# Tuning a minibinder against an ASCH domain protein

The starting design is a 76-residue minibinder that rests its first helix and its C-terminal loop against the target, an ASCH domain-containing protein from the Patescibacteria group.

Target sequence: MKADISIGFASNLVPLILDGSKTLTYRIGDKYDFLQVGDEVDMRDSSNDKVFSKVKIVEKDYTIFKDLPTDKVGHEVYSSKEEQRATFEKYYGEVKDDDKILILGFTVIEKY

Starting binder: QNLSPAEQAERAALQERLARQRRELLTLIRRLKEYMPDDPVARRLIREYKEQIKELRRELRATIYEVPPIADDDDP

Predicted complex (target, then binder):
Amino acid sequence: MKADISIGFASNLVPLILDGSKTLTYRIGDKYDFLQVGDEVDMRDSSNDKVFSKVKIVEKDYTIFKDLPTDKVGHEVYSSKEEQRATFEKYYGEVKDDDKILILGFTVIEKY
Amino acid sequence: QNLSPAEQAERAALQERLARQRRELLTLIRRLKEYMPDDPVARRLIREYKEQIKELRRELRATIYEVPPIADDDDP
Repeated sequence: MKADISIGFASNLVPLILDGSKTLTYRIGDKYDFLQVGDEVDMRDSSNDKVFSKVKIVEKDYTIFKDLPTDKVGHEVYSSKEEQRATFEKYYGEVKDDDKILILGFTVIEKY
Repeated sequence: QNLSPAEQAERAALQERLARQRRELLTLIRRLKEYMPDDPVARRLIREYKEQIKELRRELRATIYEVPPIADDDDP
């Protein structure tokens, strides 16, 4: 039985992770709450389910959507809070200001 | 492109309806997880809603409207 041992990303984000320009991911929900700083985890391209990299988790933080910056270094930039909400809502449905956001920071340790 | 203006409007209306249905199902999934964690009935409903979302995504792509796959909260 496969556990949740890989982190999925849209294909267009894969090159950004591999070249080191994307070092953060934001998640709503509890799927990745088990990850801790120091853990090594596989990164998966969601379009084809291929693992493309292994990373080490170097940062783990929680915030609420209202407080999440739109321009945090290491993440794709949103042009406004409204754009950020619209983007999140494509993935999660309605997003409230007090929804809990997991922030994971990572560094690439192996490319496949 | 061979669609008449009326056909283009019908396609756009379909896209909007399907996208709204998809958003509502995603919202229901999140509320079930938030308010009813570990409830077996809620877990069954979540699986059923995810299957409906997959169908809606296929229908939306057939109208040339891209939405992300449901990616983040469960693996089978």

All structures and outcomes here are computed rather than measured, with each effect judged by comparing predicted interfaces.

Along the binder's first helix, R22 hydrogen-bonds to the backbone of target K90, while T27 and R30 bond to the backbone of target E94. Binder R23, R30, R31 and E34 form salt bridges with target E89, D99, E94 and K96, respectively. In the binder's loop, P68 lies against target K90 and Y91, and the backbone of D72 bonds to target K31. All mutations are in the binder.

## 1. E10A, I70W and D73W

What happens when E10A in the first helix accompanies I70W and D73W in the loop?

The variant scores above the start and becomes the best design so far. I70 had no lasting contact, and D73 only grazed the target. In a shifted pose, W70 lies against target K90 and Y91, taking over from binder P68, and W73 nestles against target F9, R27, Y91 and Y92. Binder D74 gains a salt bridge to target R44.

Broad tryptophan rings suit aromatic neighbours and the long stems of lysine and arginine, which probably explains the gain. Position 10 makes no regular contact either way, though the individual effects cannot be separated here.

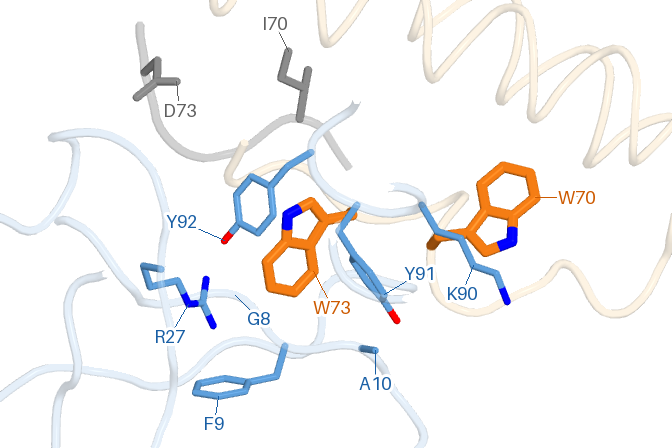
D73W and I70W near target F9, R27, K90, Y91 and Y92, with the old binder laid onto the new pose, old side chains gray, new ones orange and target residues blue. Throughout, dashed lines are the polar contacts of just the one model drawn; only those that persist from model to model count as bonds in the text.

## 2. Q21R, W70L and W73D

How does the design respond to Q21R, W70L and W73D together?

Computed binding goes down, so both tryptophans stay. L70 does not hold target K90 and Y91 as W70 did, and D73 leaves the aromatic patch, merely brushing target K31. The pose shifts, and the salt bridges to target K96 and R44 disappear. Position 21 stays off the interface, so lost loop packing is the likely cause.

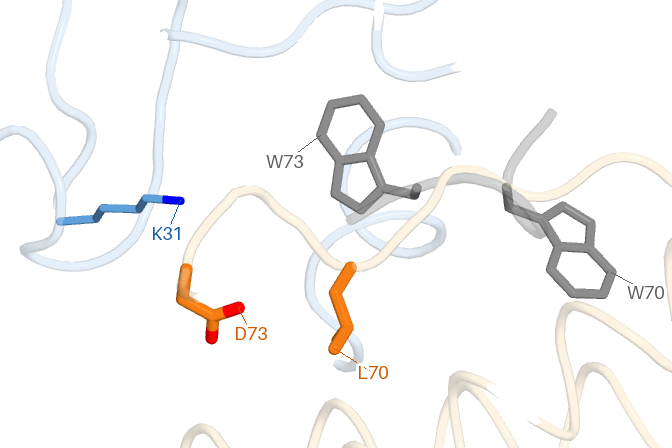
W73D and W70L with target K31, the old binder laid onto the new pose.

## 3. R31Q

What does R31Q, which removes a charge from the first helix, do?

It scores below the best design so far, and R31 is kept. The arginine paired with target E94 and leaned on target K96 despite their shared positive charge. Glutamine hardly reaches E94. The salt bridge and packing appear to outweigh any repulsion.

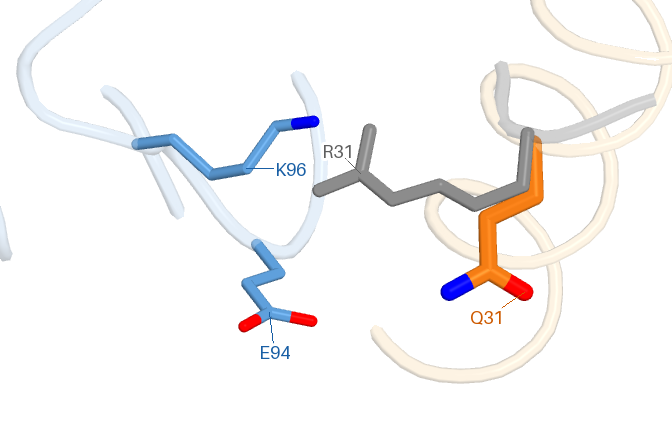
R31Q beside target E94 and K96.

## 4. R22H

Which way does R22H move the prediction?

Computed binding falls, and R22 remains. Arginine donated a hydrogen bond to the backbone of target K90, which histidine only skims, probably because it is shorter. The loop's contacts also change: binder D75 loses a salt bridge to target R27, while binder D74 gains one to target K31.

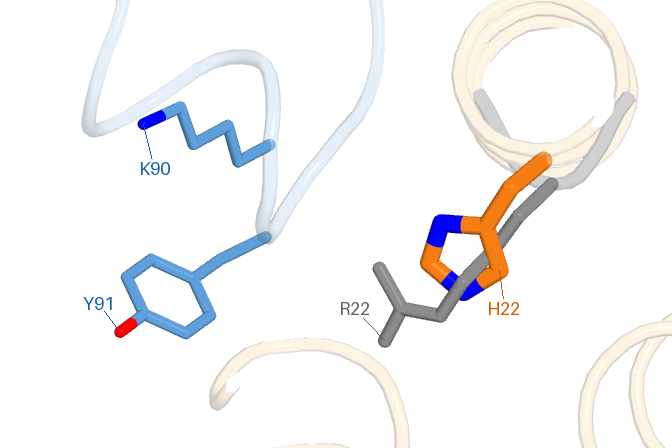
R22H beside target K90 and Y91.

## 5. A10E, W70I and P76V

What follows when the reversions A10E and W70I are combined with P76V?

The variant scores below the best design so far and is set aside. In a shifted pose, I70 meets target F88 and Y92, where W70 met K90 and Y91. Binder R30 loses its salt bridge to target D99. Positions 10 and 76 have little or no contact before or after, which suggests that the large ring at 70 helps set the pose.

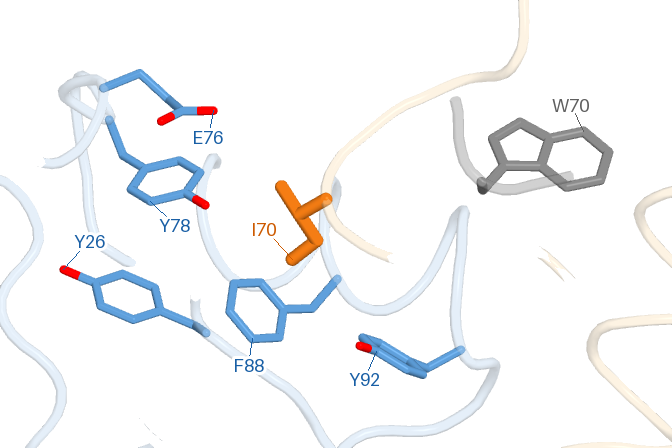
W70I with target Y26, E76, Y78, F88 and Y92, the old binder laid onto the new pose.

## 6. W73K

What is the effect of W73K alone?

Computed binding goes down, so W73 stays. Lysine still touches target Y91 but gives up the packing against target F9, R27 and Y92, and brings a positive charge close to that arginine. This isolates a contribution from position 73, where a wide, neutral ring seems to fit better than a thin, charged chain.

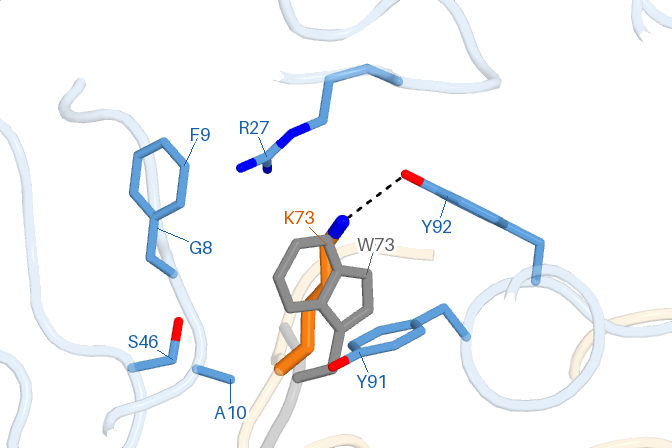
W73K among target F9, R27, Y91 and Y92.

## 7. R31K, E34L and D74S

How do R31K, E34L and D74S fare as a set?

They score far below the best design so far and are dropped. Binder R31, E34 and D74 formed salt bridges with target E94, K96 and R44, respectively. Lysine keeps its charge with less reach, while leucine and serine carry none. Weakening charge pairs in both helix and loop may be responsible, but the variant cannot be placed reliably, so its contacts are unknown.

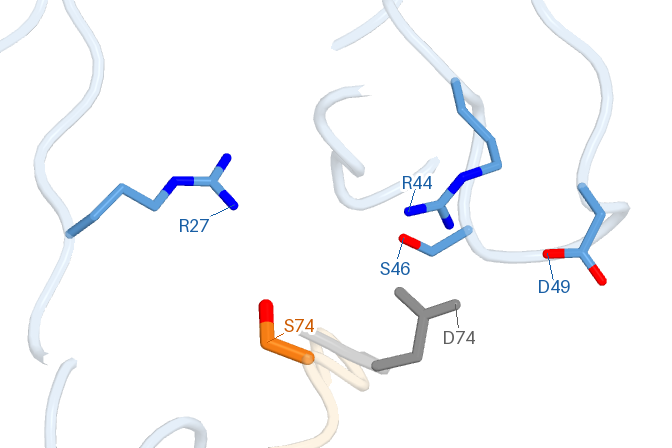
D74S near target R27, R44, S46 and D49, the variant laid onto the earlier design's pose.

## 8. T27K, D72K and W73V

Where do T27K, D72K and W73V leave the design?

Computed binding goes down sharply, and none is kept. Binder T27 bonded to the backbone of target E94, D72 rested on target S46 and S47, and W73 covered the aromatic patch. No dependable pose emerges. Valine is probably too small to replace the ring, though either lysine could also contribute.

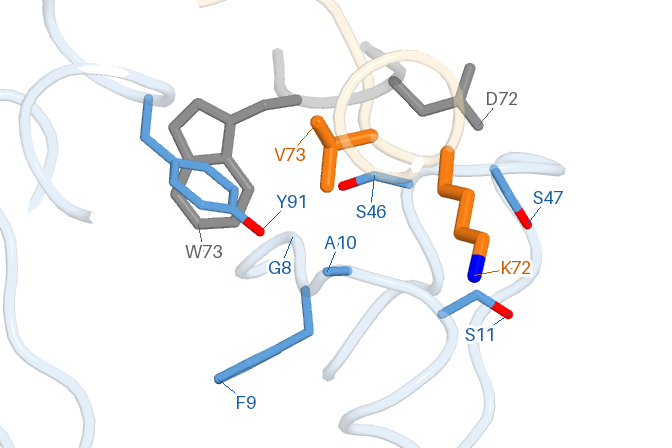
W73V and D72K near target F9, S46, S47 and Y91, the variant laid onto the earlier design's pose.

## 9. R22M

What happens with R22M, which offers a long but uncharged side chain?

It scores below the best design so far, leaving R22 in place. Methionine's side chain cannot donate a hydrogen bond to the backbone of target K90 and finds no other stable contact. Together with R22H, this suggests that the position needs both reach and a donor.

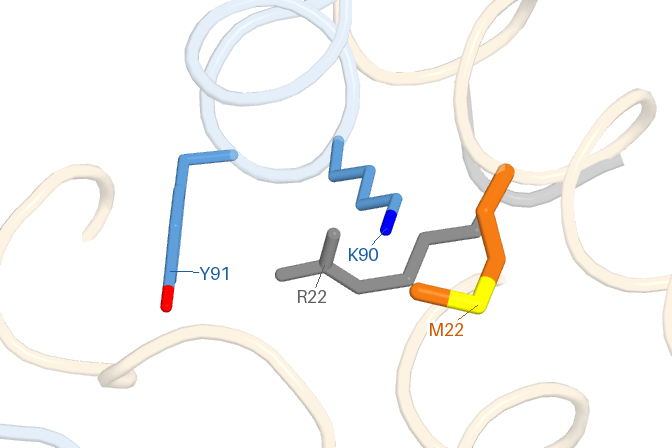
R22M beside target K90 and Y91.

## 10. L26K, W70A and D72F

What comes of combining L26K, W70A and D72F?

Computed binding drops steeply, and the variant is discarded. Binder L26 sat against target Y92, W70 against target K90 and Y91, and D72 against target S46 and S47. The new pose is too uncertain to read. Plausible costs include a charge at a hydrophobic contact, a missing ring at 70 and extra bulk beside the serines.

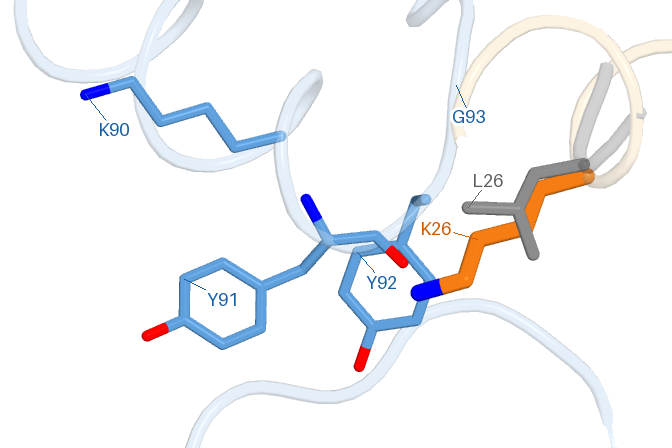
L26K near target K90, Y91, Y92 and G93, the variant laid onto the earlier design's pose.

## 11. L26V, R30N and D74N

How does a variant carrying L26V, R30N and D74N compare?

It scores far below the best design so far and is not carried forward. Binder R30 bonded to the backbones of target Y92 and E94 and paired with target D99, while binder D74 paired with target R44. Asparagine can form neither salt bridge, and valine offers target Y92 less surface than leucine. These are possible causes only, as the prediction settles on no trustworthy arrangement.

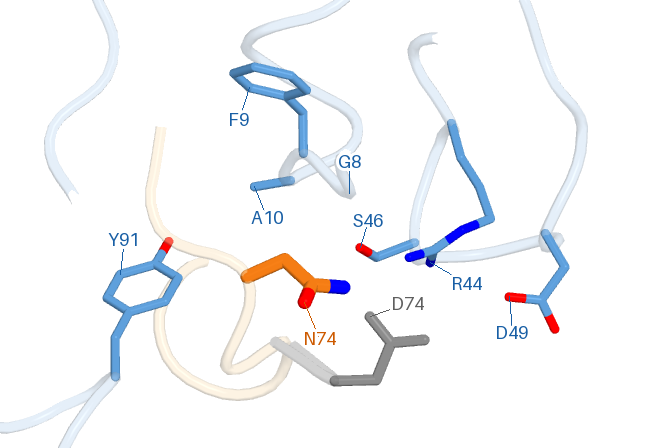
D74N near target R44, S46 and D49, the variant laid onto the earlier design's pose.

## 12. R23Y

What does R23Y, an aromatic ring in place of a charge, do?

Computed binding goes up, making this the best design so far. R23, which began with a salt bridge, by now only grazed target E89 and G93. Tyrosine lies against target E89, G93 and E94. Glycine leaves the backbone exposed, and a flat ring probably covers it well, enough to offset binder R30 no longer packing against target Y92.

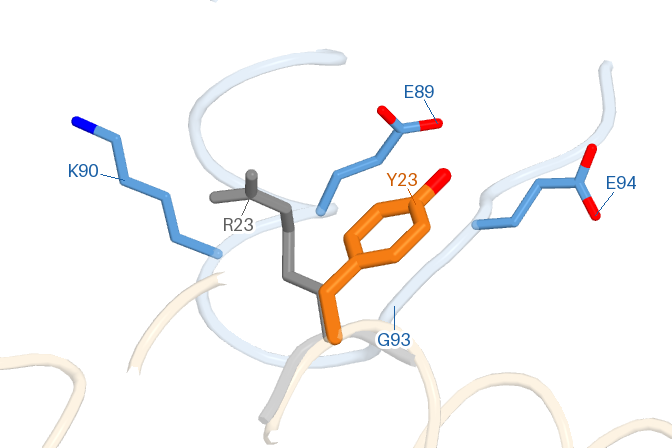
R23Y beside target E89, K90, G93 and E94.

## 13. Y23R, R61K and W70G

What results from the reversion Y23R along with R61K and W70G?

The variant scores far below the best design so far, so Y23, R61 and W70 stay. The pose shifts, with R23 touching target K90 and G93 but not E89 or E94. In the second helix, K61 trades a hydrogen bond to the backbone of target S47 for a salt bridge with target D49. G70 loses target K90 and Y91, and binder R30 parts from target D99. Removing both rings probably costs more than the new contacts return.

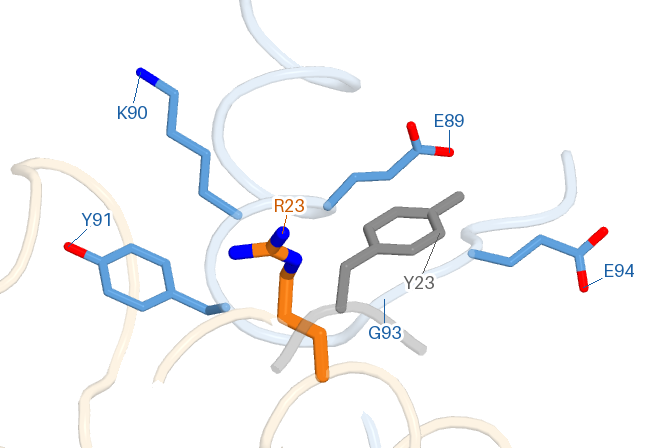
Y23R with target E89, K90, Y91, G93 and E94.

## 14. T27N

How does T27N, one small polar residue for another, turn out?

Computed binding goes down, and T27 is retained. Asparagine preserves the hydrogen bond to the backbone of target E94 but not the packing against it. Binder Y23 also loses target E89, and binder R31 loses its salt bridge to target E94. Threonine's branched shape may help seat this stretch of helix.

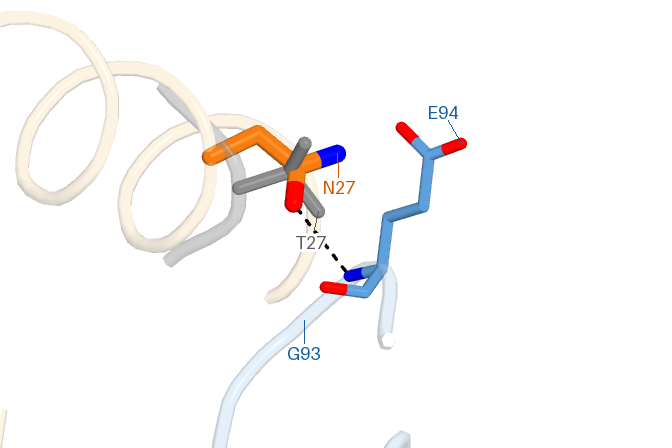
T27N beside target G93 and E94.

## 15. E66Q

What is the effect of neutralizing a loop charge with E66Q?

The variant scores about level with the best design so far, which keeps E66. Neither side chain engages the target consistently, so this charge appears to matter little.

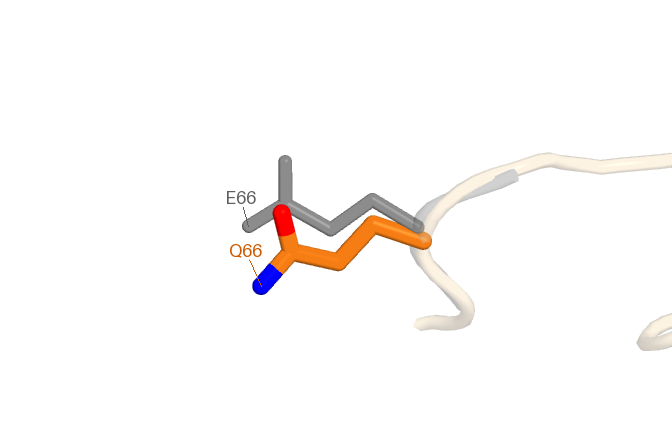
E66Q, with no target residue close enough to be drawn.

## 16. L26Y

What happens when L26Y puts another ring on the first helix?

It scores below the best design so far and is not adopted. Both side chains rest against target Y92, and the variant even adds contacts elsewhere, including a hydrogen bond from binder W73 to the backbone of target G8. The contacts do not explain the decline.

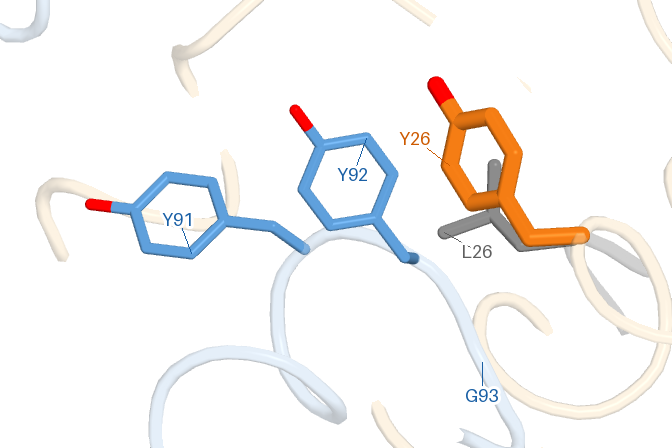
L26Y beside target Y91, Y92 and G93.

## 17. Q8R, L26I and P76V

How does the design respond to Q8R, L26I and P76V?

Computed binding goes up, and all three are kept. Positions 8 and 76 have no persistent contact before or after, and isoleucine meets target Y92 as leucine did. Nearby, binder R22 and R31 gain hydrogen bonds to the backbones of target Y91 and E94, respectively, and binder R30 again lies against target Y92. Isoleucine may settle the helix more snugly, but no variant tests it alone.

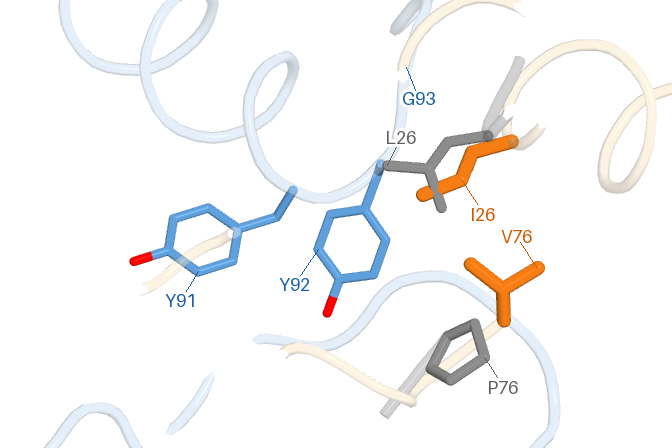
L26I and P76V, shown with target Y91, Y92 and G93.

## The resulting design and the target's preferences

Variant 17 is the best overall and scores far above the start, with a confidently predicted interface. It carries Q8R, E10A, R23Y, L26I, I70W, D73W and P76V.

Final binder: QNLSPAERAARAALQERLARQRYELITLIRRLKEYMPDDPVARRLIREYKEQIKELRRELRATIYEVPPWADWDDV

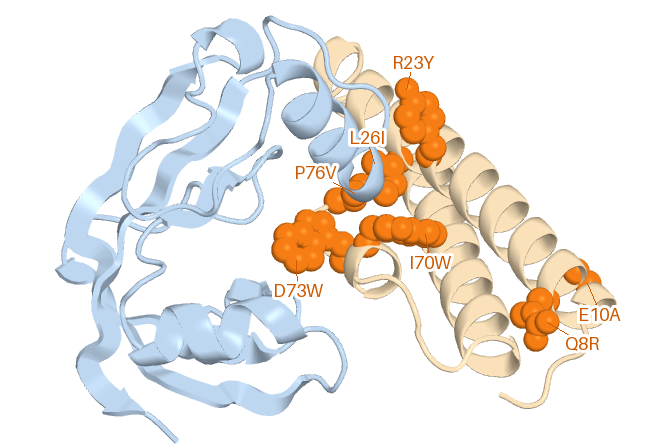
The whole final complex, with the target pale blue, the binder pale orange and side chains that differ from the start as orange spheres.

The predictions favor a first helix that follows the target from E89 to D99. Arginines at binder positions 22, 30 and 31 reach the target's backbone, while R30, R31 and E34 pair with target D99, E94 and K96. Close packing comes from a tyrosine at 23, a threonine at 27 and a medium-sized aliphatic residue at 26.

In the loop, they favor tryptophan at 70, against target K90 and Y91, and at 73, against target F9, R27, Y91 and Y92. Beside these, binder D72 rests on target S46 and S47, and the acidic D74 and D75 meet target K31, R44 and R27, though none of these aspartates is tested alone.

For predicted binding, avoid shrinking or charging the loop's tryptophans, replacing the long donors at 22 and 31, putting tyrosine at 26 or asparagine at 27, and removing several salt bridges at once.